# Fitting a minibinder to peptide deformylase

This site on bacterial peptide deformylase poses a mixed chemical problem: glycine-rich loops expose polar backbone beside greasy side chains and scattered charges. A binder has to cover the nonpolar surface while replacing the hydrogen bonds of the water it displaces. Every structure and outcome here is computed, and none comes from an assay.

Target sequence: MALLPIVIYPDPRLEQVSEPVTDINDEIRTLVADMVETLYASDGVGLAAVQIGALKRIFVLDPTFAGGTKTDPALVFINPEIVFTEGKIKEEEGCLSLPGVFIPVERFAKSRVRATNLAGETFELEGTGLLSRAFQHELDHLDGNLTIMKIGGIRRRLALRKLRTPEEEE

Starting binder, 82 residues: QKKRKLKLVNANIGKGVDEEKGEYRLYVLLGKKYESPKIEFDQYKFKTEKERDKKFNEFIEKYSKDPDVEVNIIDVPDNLPF

Backbone model:
């Protein structure tokens, strides 16, 4: 298992559509282990595989933000899809691939995701608020969509200035 | 007579700060341990740390009295990235 660098905008992989997993094998188990290690080191709610450079339809969530505790294993979502949505919520979202950038994004206030776990079992998880937003955020990554793509014009340019301010000054 | 001693729900409670907005935040997540979970996740915003901490303590006391609830204090990163 390895701690991998987070892929940062404008890396073109972030705009590519991730491919379904057709076989849950040792390569996939290693990828998931790397994703979980990277997620915990990054202090995020979740992480999509593309954010460590793998174009597979997988995301993981920290269990403490998904109804578990810190002693529970990370939740793994293979080939996820949202199967139910309800309501609206708009709040600022950060993203590990857009460090320093926070975008107000409208999401469904409740959503239910259906996915496969590492044991190959189908499951569903329904959440509201931040968890519902996390489902939608991570699925957007798998479709090559970032939060900054939801705003345009001067608002996008202003947001992106924060992305490179401290690290890119020189 | 009930013999149920298992905690059925996690109450994950944490504090956060948005320094840019001067905003003190409280996060409350209720999740069921042993069913296909439906997870409620509430965020509360306060102008002062004192108001946030008062509400935090109220939630801790409320859920600590419920025999079906396990209270967990969680670390919430500033600006909580997805």
């Amino acid at each position: 298992m390895a701690l991998l660098p987070i892929v940062i905008y404008p890396d073109p992989r972030l705009e590519q559509v991730s491919e379904p997993v057709t076989d849950i094998n040792d390569e996939i188990r290693t990828l998931v282990a790397d994703m979980v290690e990277t997620l915990y080191a990054s202090d995020g709610v979740g992480l999509a595989a593309v954010q460590i450079g793998a174009l597979k339809r997988i995301f993981v969530l920290d269990p403490t933000f998904a109804g578990g505790t810190k002693t529970d294993p990370a939740l793994v979502f293979i080939n996820p899809e949202i199967v139910f949505t309800e309501g609206k919520i708009k709040e600022e979202e950060g993203c590990l691939s857009l460090p320093g950038v926070f975008i107000p994004v409208e999401r469904f206030a409740k959503s239910r995701v259906r996915a496969t776990n590492l044991a190959g079992e189908t499951f569903e998880l329904e959440g509201t608020g931040l968890l519902s937003r996390a489902f939608q955020h991570e699925l957007d990554h798998l479709d090559g969509n970032l939060t900054i793509m939801k705003i345009g014009g001067i608002r996008r340019r202003l947001a992106l200035r924060k992305l490179r301010t401290p690290e890119e000054e020189e | 007579q009930k013999k149920r001693k298992l905690k059925l729900v996690n109450a994950n409670i944490g504090k956060g700060v948005d320094e840019e907005k001067g905003e003190y935040r409280l996060y409350v997540l209720l999740g069921k341990k042993y069913e296909s979970p439906k997870i409620e996740f509430d965020q509360y915003k306060f102008k002062t740390e004192k108001e946030r901490d008062k509400k935090f303590n109220e939630f801790i006391e409320k859920y600590s009295k419920d025999p079906d609830v396990e209270v967990n204090i969680i670390d919430v990163p500033d600006n909580l990235p997805f």

Mutations always refer to the binder. Each mutant is made from the running best and compared with it.

## Around the target's Gly67 loop

Q: What does K33L do in a binder loop?

A: The modelled interaction gets much stronger, and K33L enters the running best. Lys33 has no steady contact. Leu33 lies against target Ala66, Gly67, Gly68, Leu75 and Leu125 and forms a backbone hydrogen bond with Gly67. Binder Leu29 also reaches that loop, although Pro37 loses contacts. Leucine probably suits this uncharged patch because it buries nonpolar surface without burying a charge.

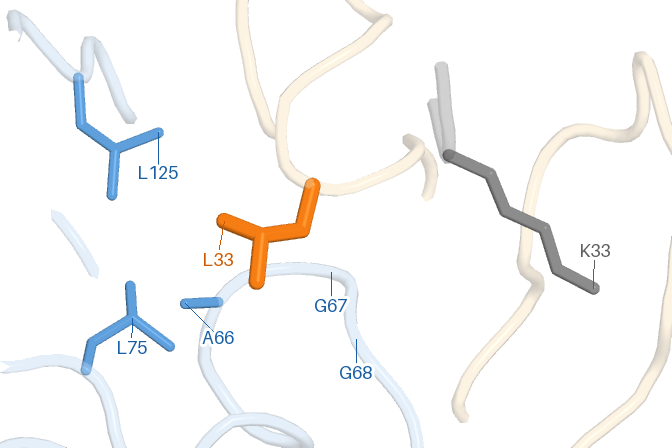
K33L beside target Ala66, Gly67, Gly68, Leu75 and Leu125, with the old binder laid onto the new pose, the old side chain gray, the new orange and target residues blue. Here and below, any dashes link polar atoms that lie close in one sampled model; the discussion ignores those that don't recur across predictions.

Q: How does N12F fare in the binder's first strand?

A: It is predicted to be very harmful. Asn12 hydrogen-bonds to the backbone of target Thr64 and Gly68, whereas Phe12 only rests against Gly67. The ring cannot replace the amide's bonds, which likely explains the loss.

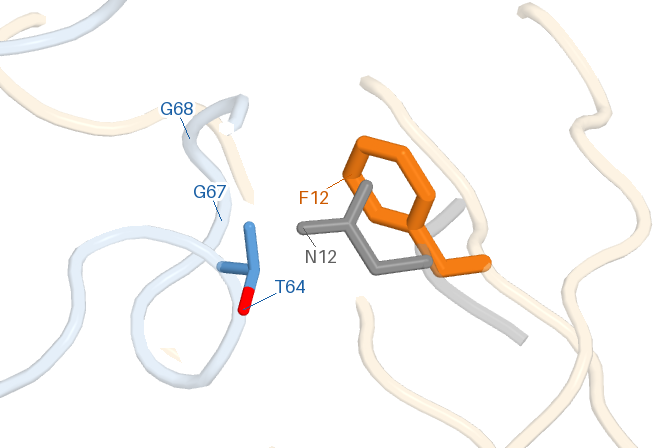
N12F with target Thr64, Gly67 and Gly68.

Q: What about K32Q, next to binder Leu33?

A: This mutant underperforms in silico. Lys32 only grazes target Gly67, and Gln32 has no steady contact. However, binder Leu33 loses its bond to target Gly67 and its packing against Leu75 and Leu125, so the cost may come through a shifted loop.

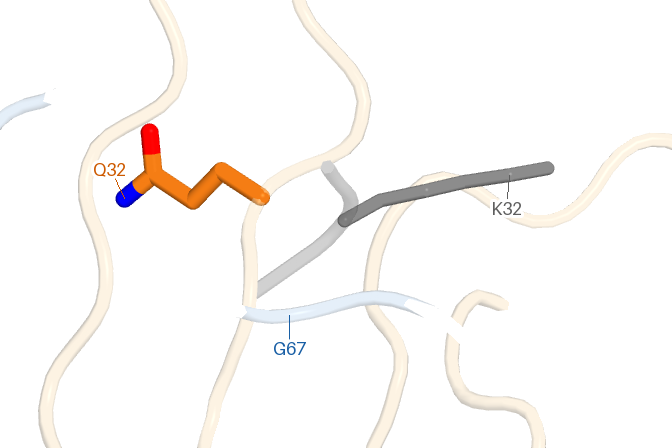
K32Q with target Gly67.

Q: What follows from N72I in the binder's fourth strand?

A: The mutant is less likely to bind, by the model. Ile72 packs against target Thr69, which Asn72 merely brushes. Meanwhile binder Leu33 leaves target Leu125 and binder Ile39 leaves target Gly67, perhaps outweighing the gain.

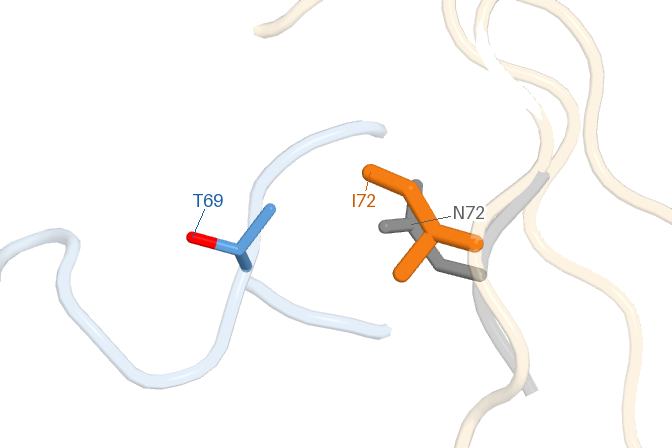
N72I with target Thr69.

## Facing the target's Leu130 helix

Q: What does F41L do in the binder's third strand?

A: The modelled interaction gets much weaker. Phe41 packs against target Phe65, Leu130 and Leu131, with a backbone hydrogen bond to Leu130. Leu41 loses that bond and only skims the surface. Being hydrophobic seems insufficient here without the ring's size and shape.

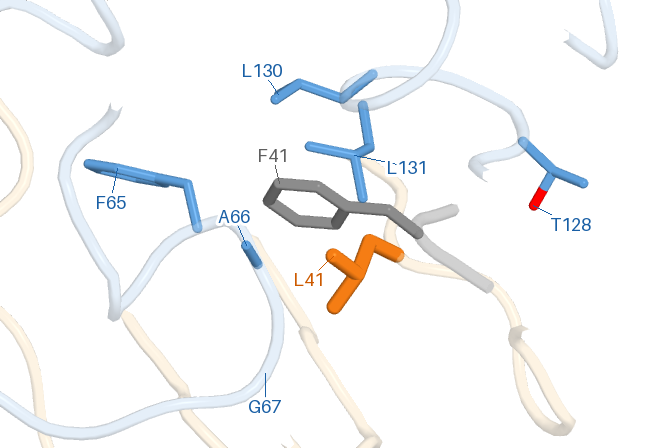
F41L with target Phe65, Ala66, Gly67, Thr128, Leu130 and Leu131.

Q: And Y27A, in the second strand?

A: It underperforms badly in silico. Tyr27 covers target Leu130, while Ala27 makes no steady contact. Removing the ring probably exposes nonpolar surface, and binder Leu33 loses some packing too.

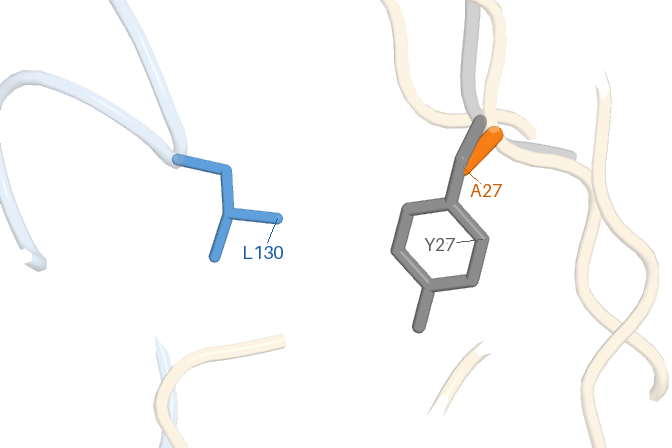
Y27A with target Leu130.

## The binder's tail and loops

Q: How do L33K, P37G, K38E and P81Y fare together?

A: The combination is predicted to be harmful. In the tail, Tyr81 extends proline's contacts to target Asp43, Pro99, Gly100 and Phe102. Glu38 turns a like-charge pairing with target Lys110 into a salt bridge but sits near target Glu126. Gly37, like the proline, hardly meets the target. Lys33 gives up all of leucine's contacts, a plausible cause that this mutant does not isolate.

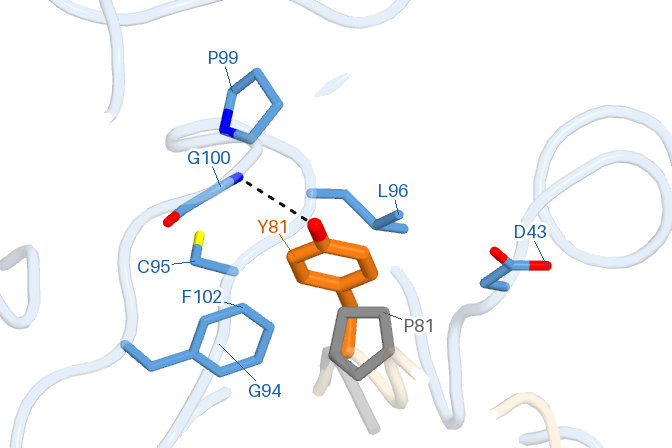
P81Y with target Asp43, Gly94, Cys95, Leu96, Pro99, Gly100 and Phe102.

Q: What do L8R, D18S, E19Y and P81R do together?

A: The mutant outperforms in silico, and all four mutations join the running best. Arg81 keeps proline's backbone bond to target Val45 and packing against Cys95 and Leu96. It adds a salt bridge and backbone bond with target Asp43, and packs against Gly94 and Phe102. Ser18 removes a negative charge near target Glu92. Positions 8 and 19 have no steady contact before or after. Better charge matching may help, but no single mutation can take the credit.

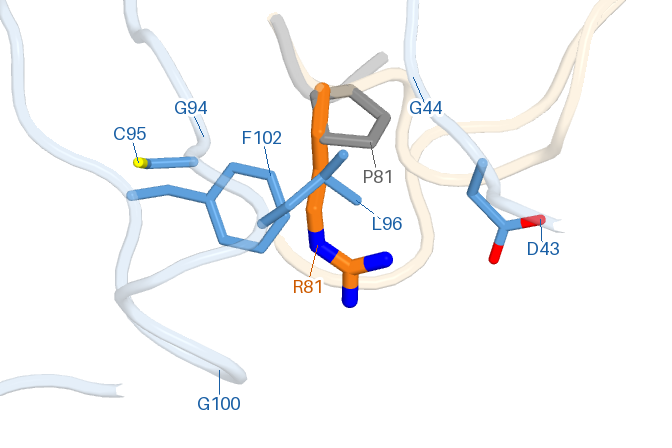
P81R with target Asp43, Gly44, Gly94, Cys95, Leu96, Gly100 and Phe102.

Q: What is the effect of K21G, D75N, L80N and R81L?

A: The mutant is far less likely to bind, by the model. Leu81 loses arginine's hold on target Asp43 and Phe102, and Gly21 drops lysine's contact with target Glu92. Asn80 trades leucine's packing against target Val45 for contacts with Glu92, Gly94 and Arg133. Position 75 stays marginal. The new polar contacts apparently do not repay the losses.

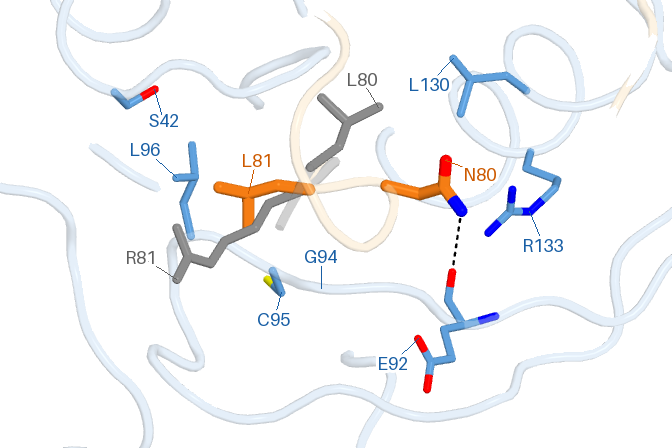
R81L and L80N with target Ser42, Glu92, Gly94, Cys95, Leu96, Leu130 and Arg133.

Q: How does the set N12F, L33K, K38E and R81K fare?

A: It is predicted to be very harmful, and the model finds no reliable pose, so new contacts cannot be read. Removing both Asn12 and Leu33, which hold the target's Gly67 loop, is a possible reason.

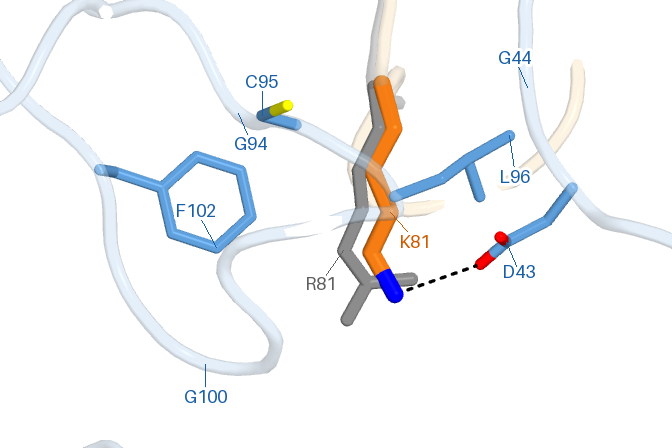
R81K with target Asp43, Gly44, Gly94, Cys95, Leu96, Gly100 and Phe102.

Q: What about I74L, P77W, L80K and R81K?

A: The modelled interaction weakens sharply. Leu74 keeps target Thr64 but loses Phe65, and Trp77 contacts target Phe65 where proline contacted Asp43. Lys80 puts a charged side chain by target Val45 and Asp43, while Lys81 lacks arginine's salt bridge and Phe102 contact. The tail may fit less well overall.

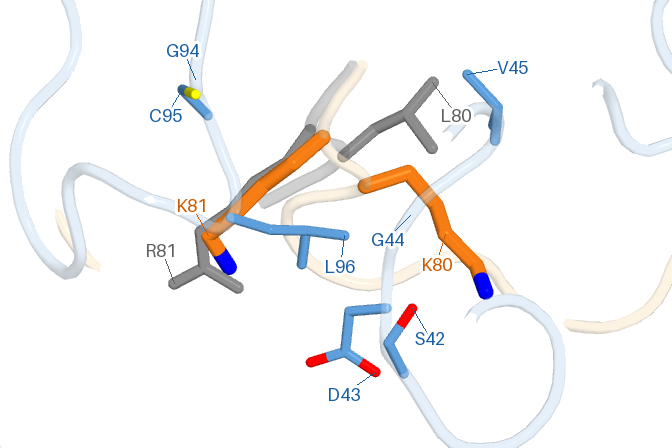
R81K and L80K with target Ser42, Asp43, Gly44, Val45, Gly94, Cys95 and Leu96.

Q: What does the loop charge reversal E20R do?

A: It is predicted to be harmless, with no clear gain, and is not kept. Glu20 forms a salt bridge with target Lys162, and Arg20 forms one with target Glu92 instead. Both pack against target Phe102, so the exchange seems roughly even.

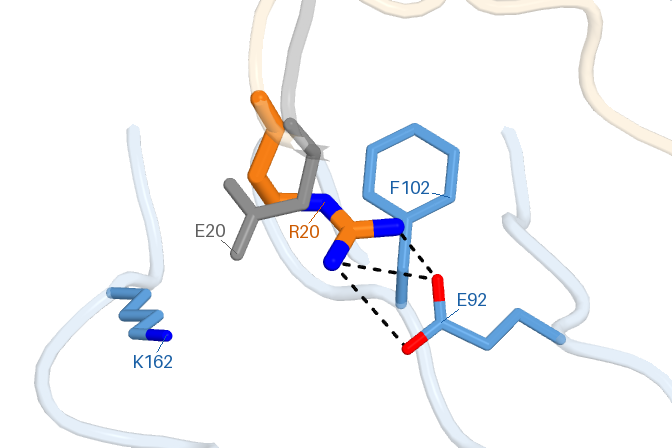
E20R with target Glu92, Phe102 and Lys162.

## Across the binder's strands and loops

Q: How do Y27L, Y34Q, E40V and K45H fare?

A: They underperform severely in silico, leaving no trustworthy pose. The mutant replaces Tyr27, which covers target Leu130, and Lys45, which pairs with target Glu91. Tyr34 and Glu40 have only glancing contacts. The Y27A result makes the lost ring a suspect, though not a proven cause.

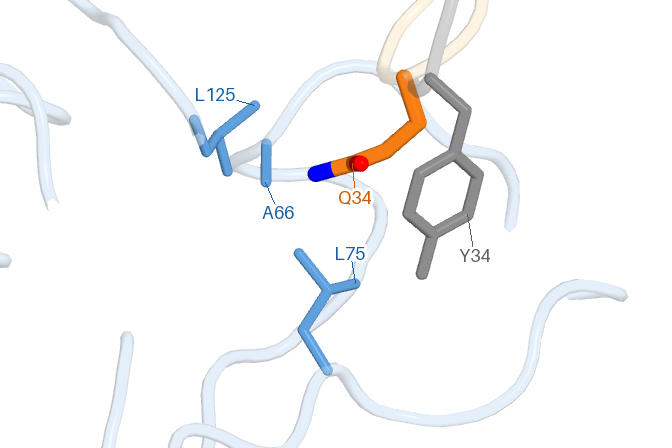
Y34Q with target Ala66, Leu75 and Leu125, the mutant laid onto the earlier design's pose.

Q: What results from L33D, I39V, N57D and R81K?

A: The mutant is less likely to bind, by the model. Val39 preserves isoleucine's packing and its backbone bonds to target Glu126 and Thr128. Lys81 keeps the salt bridge to target Asp43, and position 57, in the binder's helix, remains out of contact. Asp33 loses all of leucine's contacts, making it the likeliest cause.

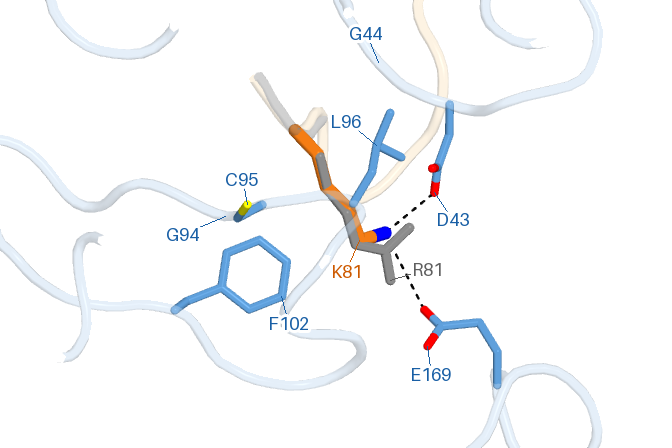
R81K with target Asp43, Gly44, Gly94, Cys95, Leu96, Phe102 and Glu169.

Q: What does N12F do alone on the present running best?

A: The modelled interaction gets weaker, though less dramatically than before. Phe12 packs against target Gly67 and Gly68 but forfeits asparagine's hydrogen bonds, again suggesting that this backbone needs a polar partner.

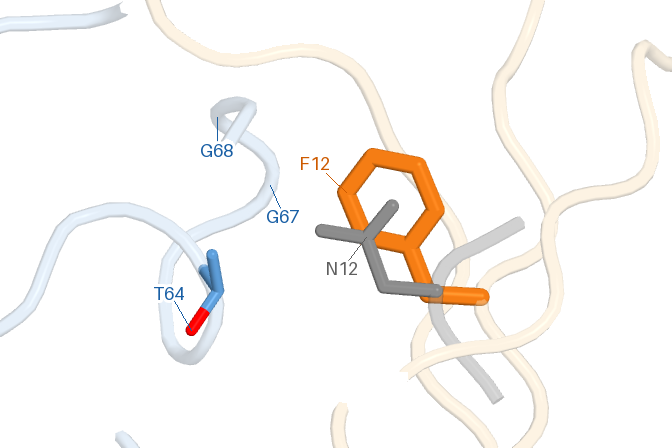
N12F with target Thr64, Gly67 and Gly68.

Q: And L26S, L33K, V76I and R81K?

A: Together they are predicted to be very harmful. Lys33 retains only packing against target Gly67. Lys81 keeps target Val45 and Leu96 but loses Asp43, and binder Tyr27 leaves target Leu130. Ile76 contacts target Phe65 as valine does. Position 26 makes no steady contact, although serine could loosen the binder's own fold.

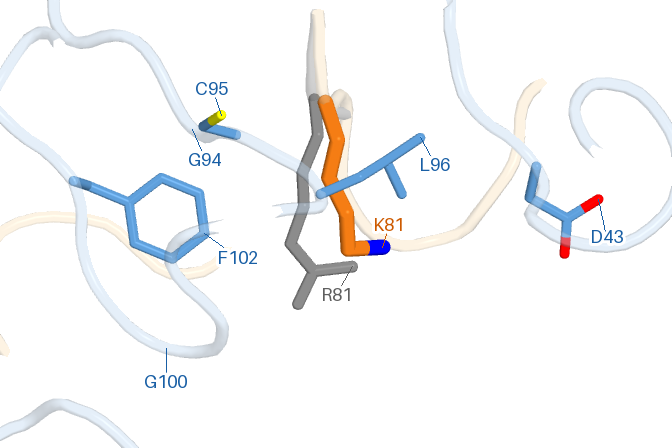
R81K with target Asp43, Gly94, Cys95, Leu96, Gly100 and Phe102.

Q: How do E20D, Y27K, R81K and F82M fare?

A: The mutant underperforms in silico. Asp20 loses target Lys162 and Phe102 and sits near the like-charged Glu92. Lys27 scarcely reaches target Leu130. Lys81 forms salt bridges with target Asp43 and Glu169, and Met82 keeps most of phenylalanine's contacts. The contact changes point toward positions 20 and 27, without separating them.

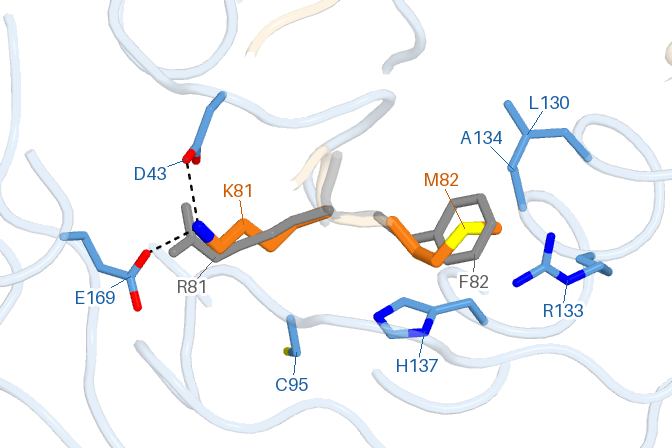
F82M and R81K with target Asp43, Cys95, Leu130, Arg133, Ala134, His137 and Glu169.

## What the target wants

The overall best carries K33L, L8R, D18S, E19Y and P81R. It far outperforms the start in silico, and its predicted interface is confident.

Final binder: QKKRKLKRVNANIGKGVSYEKGEYRLYVLLGKLYESPKIEFDQYKFKTEKERDKKFNEFIEKYSKDPDVEVNIIDVPDNLRF

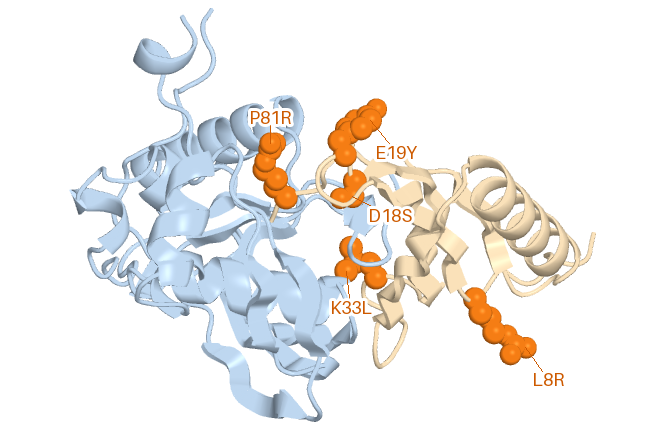
The final complex, with the target pale blue, the binder pale orange and side chains that differ from the start as orange spheres.

The predictions favor leucine at binder position 33 and a hydrogen-bonding asparagine at 12, both holding the target's Gly67 loop. They favor aromatic rings at 27 and 41 over target Leu130, with binder Ile39 pairing its backbone to the target strand nearby.

In the tail, the favored design places Arg81 by target Asp43 and Phe82 against target Leu130, Arg133, Ala134 and His137, although neither is tested alone. Position 20 accepts a long side chain of either charge.

The predictions argue against charges at 33, a ring at 12, smaller side chains at 27 or 41, and an acid beside target Glu92. Even peripheral mutations such as K32Q and N72I deserve caution, since in the models they disturb contacts elsewhere.